The target was D-aminoacyl-tRNA deacylase from Methanococcales, with this sequence: MDYLLISSETDPASQNLKKHVENYGYSVFNIEKKSTQTNYSEFPQSEMYIFLSKHASESKKPTLTVHTPGNLTDDNSHGGNPEEISPCNPVFNTLMLQNMNKYNEMEEYKELGFDVSFEVLHHGPTDLKAPSAFVEIGSSEEQWQIDDAAEIITNSLIDTLNSIQNSEYDEKEKIIGIGGGHYSPKFTKLALREEYYVGYLTPKHAKLSENILNQLTSKQEFDFIGIDWKGLYGEDKRKYVEFFDENDISWQRV

The starting design was a 64-residue minibinder: MDENYEAFAIGDDPILVIDDPGVYLNGKFYPMEGQKELVELFRKKGKKITEKEYEKLYEAINKR

In silico complex, binder last:
């Protein structure tokens, strides 16, 4: 699989990650602007786009995360295009999560205190022409420049890319996850238990338009929509299930 | 609720969910970084609401 590693000059976690992947001999496409504010024309053609990034939150919780970029809202003021999502490789996102968890549990790293999880769709770029992911160190300046955090992500990334390149991964159902909060705890758990390859994730708090539902089901491979039944509002459950049934889209309660 | 988020209302429209690292205003996502004043407004003048109250208001807003 051809891929492009992307870093941002203005992002201290991104620069930490860039340094570590380059030490292993990998080339990085470094940009001057915020990764979330980019579009497809700024990058050479590739079969996969992987952004090395910070994660920021008010909680400052130490996290290592992976997710695909996209904008679930009709607002165009925060980067990317309204109601547009970039393509997703559920195998990449899931193997990356599993590998980050594996390294994070090793004796030399476990005392760092990082949580490993997915994130839902929540920012650009939205218009990429190949599967995309953000791999992130969070959630504050305290964590962004930790060398061992970047080593966990770097080794996880290398293992993930090698597994995909060599087709060294099990056959499993690929799913799109709907429901829950920002870190998607139900789907994070399902992926860590090796039950499914989980791609796109959407939260309970966002109202998904039919345009978004169409993109979720056309921009990644999937076997069914996984619905976190207790992690979704009742009216939304009825509306999304009606859409899936009307369009012969397989879904399951998870 | 087993998620770390909070919901607030000022009257019955608008409603805000704070689910760090973002906020949802009437279901529309915004990164929290740019929404300090919005968050402060709802924490000061808003009423914290339950999940049942939020669902009821959310449905009413989306039917208009």
């Amino acid at each position: 699989m051809d891929y492009l590693l992307i870093s941002s000059e203005t992002d201290p976690a991104s620069q930490n990650l860039k340094k570590h992947v380059e030490n292993y001999g990998y080339s990085v496409f470094n940009i001057e602007k915020k990764s979330t504010q980019t579009n497809y024309s700024e990058f050479p053609q590739s079969e996969m786009y992987i952004f090395l990034s910070k994660h920021a939150s008010e909680s400052k919780k130490p996290t290592l995360t992976v997710h695909t970029p996209g904008n679930l809202t009709d607002d165009n003021s925060h980067g990317g295009n309204p109601e547009e999502i970039s393509p997703c490789n559920p195998v990449f996102n899931t193997l990356m999560l599993q590998n980050m968890n594996k390294y994070n549990e090793m004796e030399e790293y476990k005392e760092l205190g990082f949580d490993v999880s997915f994130e839902v769709l929540h920012h650009g770029p939205t218009d990429l022409k190949a599967p995309s992911a953000f791999v992130e160190i969070g959630s504050s300046e305290e964590q962004w420049q930790i060398d061992d955090a970047a080593e966990i992500i770097t080794n996880s990334l290398i293992d993930t890319l090698n597994s995909i390149q060599n087709s060294e991964y099990d056959e499993k159902e690929k799913i799109i996850g709907i429901g829950g909060g920002h870190y998607s705890p139900k789907f994070t758990k399902l992926a860590l238990r090796e039950e499914y390859y989980v791609g796109y994730l959407t939260p309970k708090h966002a109202k998904l338009s039919e345009n978004i539902l169409n993109q979720l089901t056309s921009k990644q491979e999937f076997d069914f929509i996984g619905i976190d039944w207790k992690g979704l509002y009742g009216e939304d459950k009825r509306k999304y299930v009606e859409f899936f049934d009307e369009n012969d889209i397989s879904w399951q309660r998870v | 609720m087993d998620e770390n988020y909070e919901a607030f209302a000022i009257g019955d429209d608008p409603i805000l969910v704070i689910d760090d690292p973002g906020v949802y205003l009437n279901g529309k996502f915004y990164p929290m970084e740019g929404q300090k004043e919005l968050v402060e407004l709802f924490r000061k003048k808003g009423k914290k609401i339950t999940e049942k109250e939020y669902e009821k208001l959310y449905e009413a807003i989306n039917k208009r």

The site consisted mostly of target loops rich in histidine, including the stretches from H55 to S59, G180 to Y183 and P203 to K207. The binder met these mainly with its strands and loops, while its second helix lay against target Y233. Nothing was measured in a lab; every structure and every effect was a computer prediction.

The first design carried three mutations, D19Y, G27S and N62E. Binder D19, on the second strand, had hydrogen-bonded to target H205 and the backbone of H182. Binder G27, in a loop, had only grazed target H205 to K207, and binder N62, on the second helix, had rested against K207. The design ranked far worse than the start, and could not be placed on the target with confidence. Crowding by the tyrosine was one possible cause, but the three effects could not be separated.

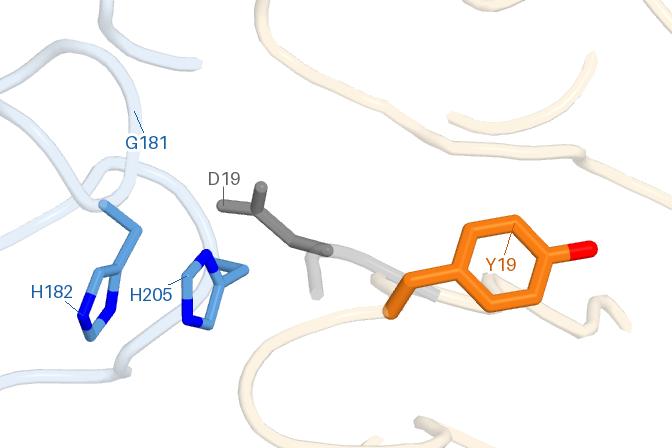
D19Y near target G181, H182 and H205, with the old side chain in gray, the new one in orange and target residues in blue. Throughout, dashed lines are the polar contacts of just the one model drawn; only those that persist from model to model count as bonds in the text.

Next came D20H, again made on the start. This loop aspartate had lain against target S57 and E58 and hydrogen-bonded to the backbone of E58 and S59. Predicted binding was reduced, and no reliable pose emerged. A small carboxylate is good at accepting hydrogen bonds from backbone amides, and a histidine ring probably could not reproduce that fit.

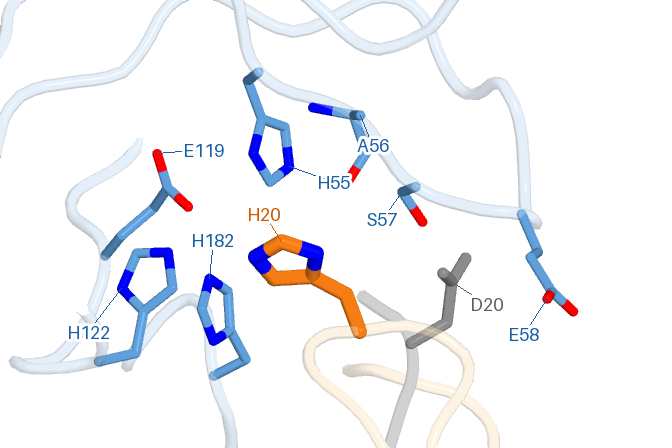
D20H among target H55, A56, S57, E58, E119, H122 and H182.

D19I put a branched hydrocarbon in place of the aspartate that bonded to target H205 and the H182 backbone. This design was predicted to bind worse than the start. Its position on the target was uncertain, but an isoleucine side chain cannot form hydrogen bonds, which likely mattered in such a polar spot.

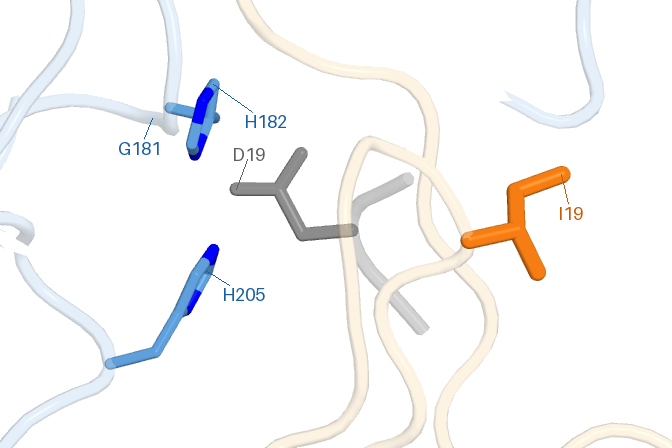
D19I laid onto the earlier design's pose, beside target G181, H182 and H205.

E3D shortened an acidic side chain in the binder's opening loop, where the glutamate had touched target P185. Predicted binding improved, and this design became the running best. The aspartate kept that contact and added a hydrogen bond to the backbone of target G181. That bond may have helped to secure the end of the binder.

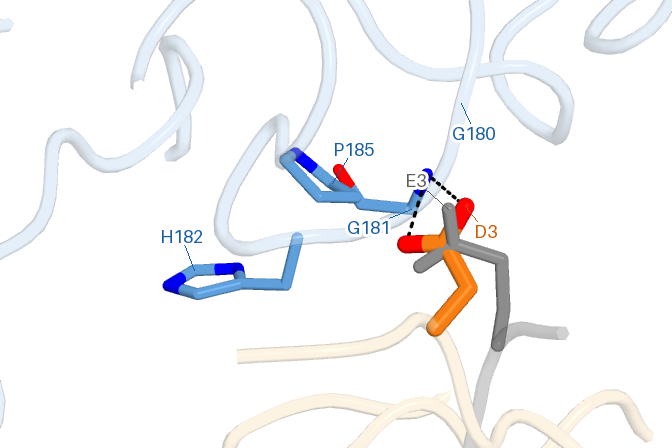
E3D beside target G180, G181, H182 and P185.

With D3 in place, D19E lengthened the strand aspartate, which now sat against target G181 and H182 and bonded to the H182 backbone. The design ranked far worse than the running best. Glutamate kept the backbone bond and the G181 contact but no longer packed against H182. Next door, binder D20 gained a hydrogen bond to target S57 but lost its packing there and its hold on E58. Since the charge was the same, the extra length probably pushed this segment out of register.

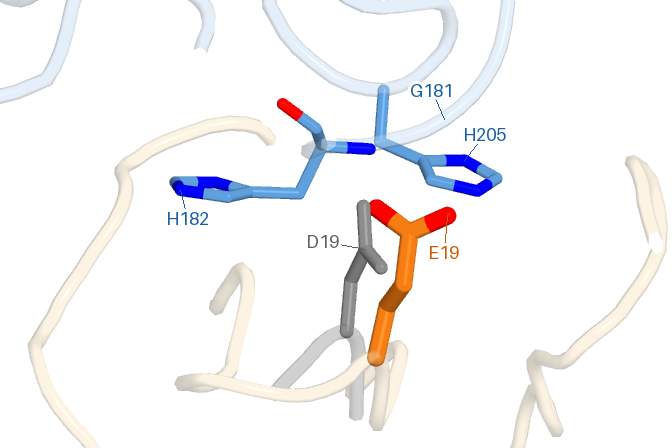
D19E with target G181, H182 and H205.

The next design combined A7L, F29Q and E40K. Binder A7, on the first strand, and E40, on the first helix, had no consistent contact with the target. Binder F29, on the fourth strand, had leaned on target H122 and made a backbone hydrogen bond to T73. The combination was predicted to bind better, and all three mutations joined the running best.

Binder Q29 lay against target H78 and H122 and bonded to the H122 backbone, while L7 and K40 still made no lasting contact. Elsewhere, binder D20 gained bonds to target S57 and S59, and binder residues 30 to 32 lost contacts. A polar side chain may have suited the histidines around position 29, though no single mutation could be credited.

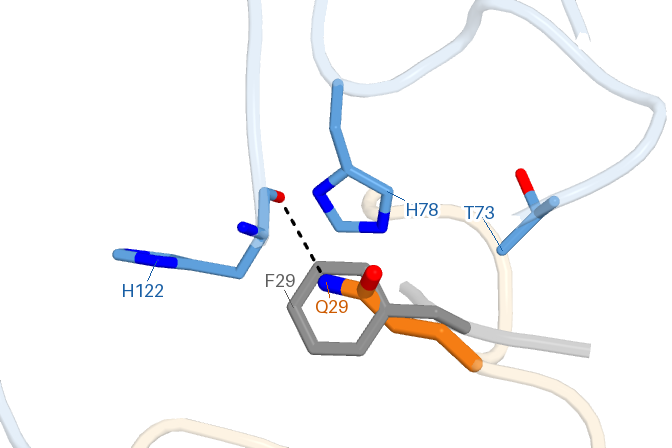
F29Q near target T73, H78 and H122.

E55D shortened a glutamate on the second helix that had touched target Y233 and bonded to the backbone of G234. Predicted binding was essentially unchanged, so the running best kept E55. Aspartate made both contacts too, suggesting that either length could reach, although binder E59 now sat near the like charge of target E235.

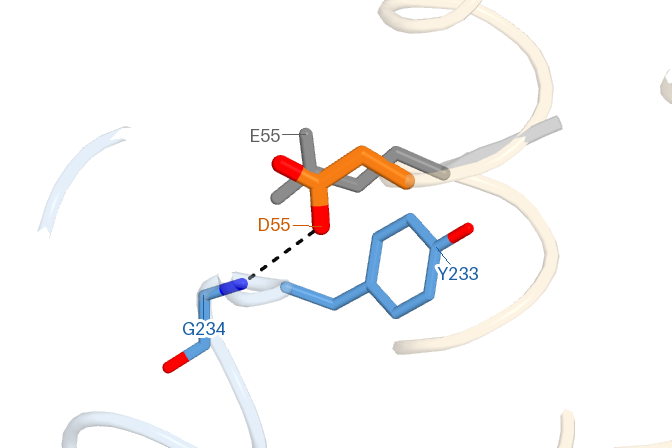
E55D beside target Y233 and G234.

D20H was then tried on the running best, where the aspartate bonded to target S57 and S59 as well as the backbone of E58 and S59. The design was expected to be a much weaker binder. The histidine lay instead against target H55 and H182, bonding to the latter, and the whole binder shifted, with D3 losing target G180, G181 and P185. The new contacts apparently could not replace the aspartate's grip on the serine-containing loop.

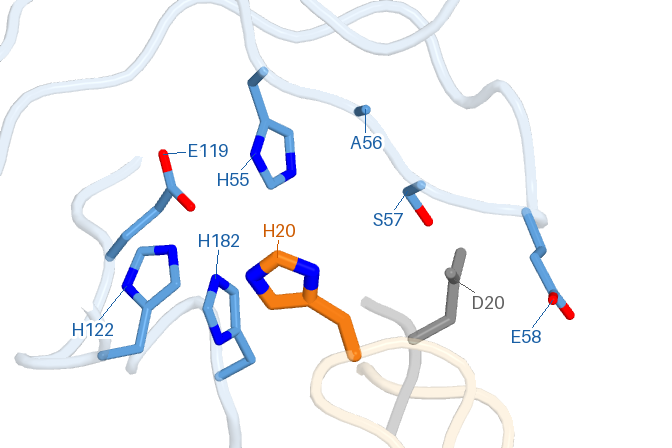
D20H with target H55, A56, S57, E58, E119, H122 and H182.

P31K replaced a proline on the fourth strand that had only brushed target D75, S77 and H78. The mutation was predicted to be very damaging. Lysine reached target D75, but the binder moved, and its D3 again lost target G180, G181 and P185. Proline's rigidity may have shaped the strand, or the new positive charge may have drawn the binder toward a poorer position.

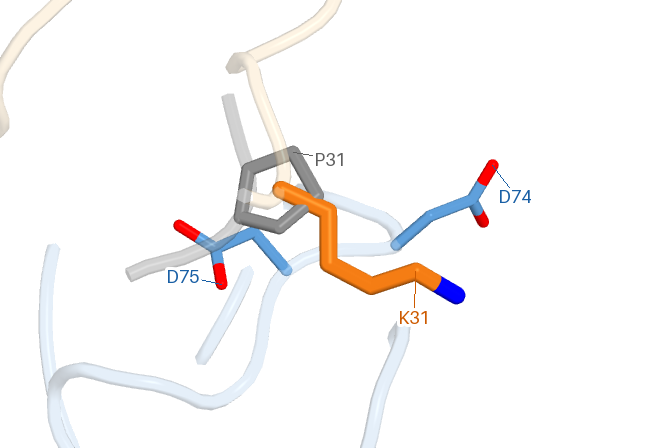
P31K near target D74 and D75, with the old binder laid onto the new pose.

D20A, G34Y and N62S came together. Binder D20 had held the target loop from S57 to S59, the binder's loop residue G34 had no regular partner, and binder N62 had hydrogen-bonded to target K207. Predicted binding was greatly reduced, and there was no dependable pose to inspect. Removing the carboxylate at position 20 was a plausible cause, given the histidine results, but the other mutations could have contributed.

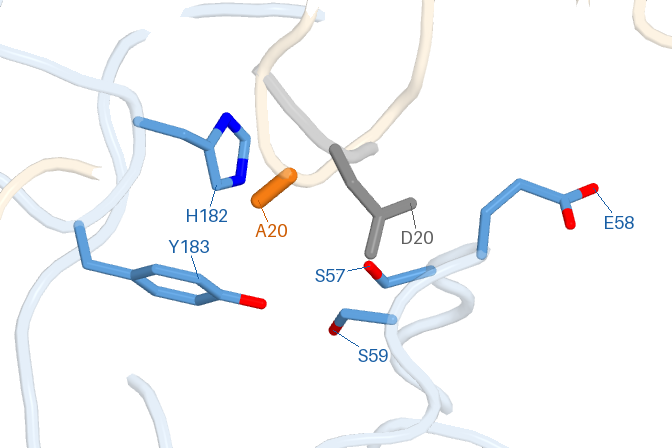
D20A near target S57, E58, S59, H182 and Y183.

Another design carried P21T, Y24T and K36H. The loop proline had nestled among target H55, S57, H182 and Y183. The tyrosine, on the third strand, had covered target P203, H205 and A206, and the lysine, on the first helix, had formed a salt bridge with target E58. This design ranked far below the running best. Of those target partners, T21 kept only H182, now with a hydrogen bond, and T24 kept only H205, while H36 hydrogen-bonded to E58. Losing the packing of two rings probably hurt, though no mutation's share was isolated.

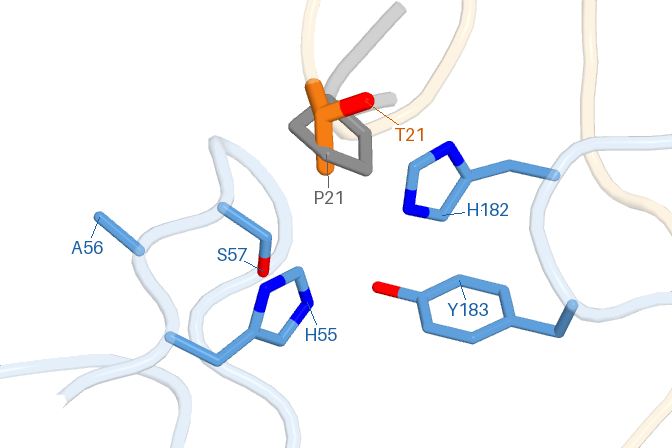
P21T among target H55, A56, S57, H182 and Y183.

Q29E put a charge on the binder glutamine that touched target H78 and H122 and bonded to the H122 backbone. The mutation was predicted to be tolerated, with no gain, and Q29 stayed. Glutamate retained only the H78 contact, which suggested that this residue's interactions with H122 were dispensable.

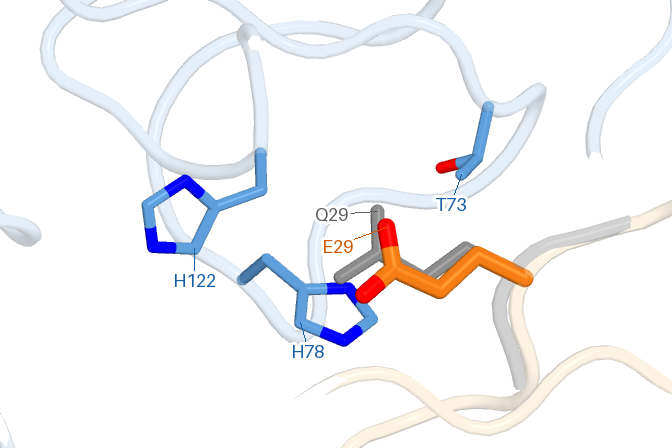
Q29E with target T73, H78 and H122.

K36M exchanged the lysine paired with target E58 for an uncharged side chain of similar shape. The design ranked about level with the running best and was not carried forward. Methionine scarcely reached E58, so the salt bridge seemed to contribute little, as is common for charge pairs exposed to water.

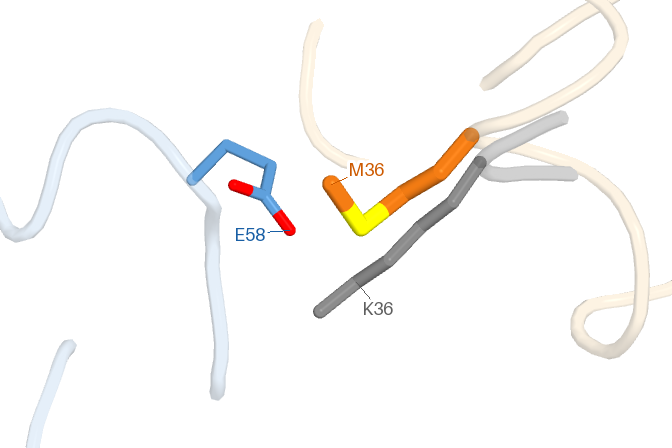
K36M beside target E58.

G22I added a side chain on the binder's third strand, where glycine had made only glancing contact with target H182. The design was expected to be a stronger binder, and it became the running best. Isoleucine packed against target H122, while binder Y5 reached target G181 and binder Q29 reached target T73. Binder D19 lost its bond to target H205, and D20 its bonds to the side chains of target S57 and S59. Covering a histidine ring with a nonpolar group may have outweighed those losses.

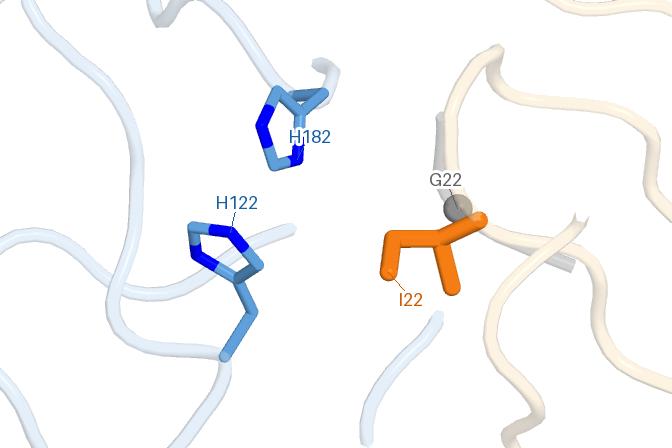
G22I near target H122 and H182.

On that background, E51T changed a second-helix glutamate that had formed a salt bridge with target K204 and touched Y233. Predicted binding stayed about the same, and E51 was retained. Threonine kept the Y233 contact without the charge pair, so this salt bridge also appeared to be optional.

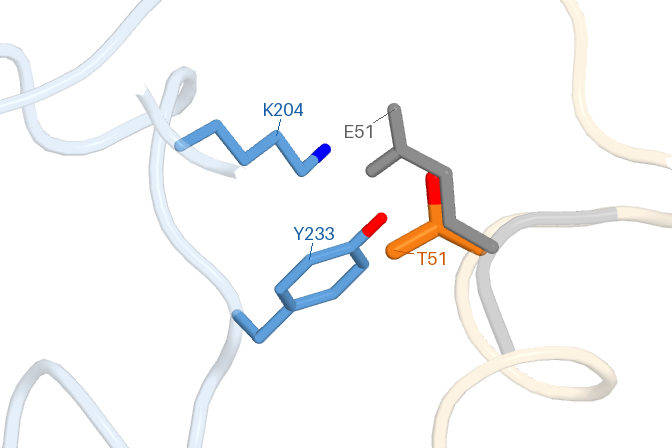
E51T beside target K204 and Y233.

D3E restored the starting residue in the opening loop, where aspartate had touched target G180 and P185, bonded to the G181 backbone and sat near the like charge of D228. The design ranked about the same as the running best, which kept D3. Glutamate now made all the same contacts, including the backbone bond it had lacked at the start. That bond may therefore have mattered more than which acid supplied it.

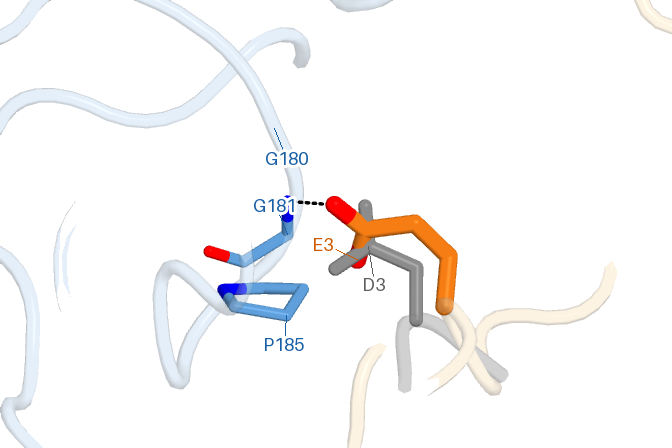
D3E with target G180, G181 and P185.

P21D placed another acid directly after binder D19 and D20, replacing the proline that rested on target H55, S57 and H182. The design was predicted to bind worse. The new aspartate hardly met the target, and binder D20 lost its bond to the target E58 backbone, bonding to H55 and S57 instead. Proline probably both filled this space and kept its neighbour oriented.

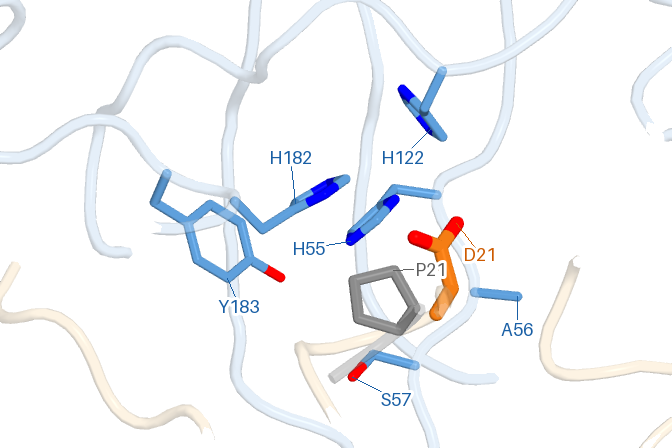
P21D among target H55, A56, S57, H122, H182 and Y183.

The best design overall was the one that added G22I to E3D, A7L, F29Q and E40K. It ranked far better than the start, and its interface was predicted with confidence.

Its sequence was: MDDNYELFAIGDDPILVIDDPIVYLNGKQYPMEGQKELVKLFRKKGKKITEKEYEKLYEAINKR

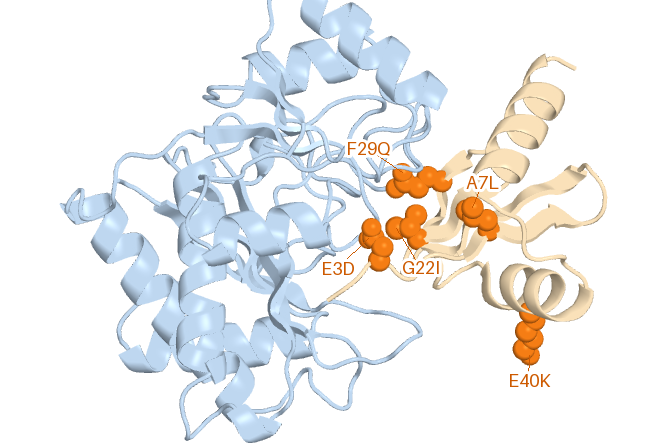
The whole final complex, with the target in pale blue, the binder in pale orange and side chains that differ from the start as orange spheres.

So what did this target want from a binder? Above all, the predictions favored a close fit at binder positions 19 to 22. That meant an aspartate at 19 for the backbone of target H182, another at 20 for the backbone of target E58 and S59, a proline at 21 against target H55, S57 and H182, and a nonpolar isoleucine at 22 against target H122. Around that core, they favored an acid at binder position 3 able to reach the target G181 backbone, and a proline at binder position 31. Binder Y5 and Y24 lay against the target's H205 loop and binder Y54 against target Y233, although none of these tyrosines was changed alone.

The edges were more forgiving. Binder position 29 accepted glutamine or glutamate, position 55 accepted either acid, and the salt bridges from 36 and 51 could each be given up. What the predictions argued against was making the side chain at 19 longer or hydrophobic, taking the carboxylate from 20, or trading the prolines at 21 and 31 for polar or charged residues.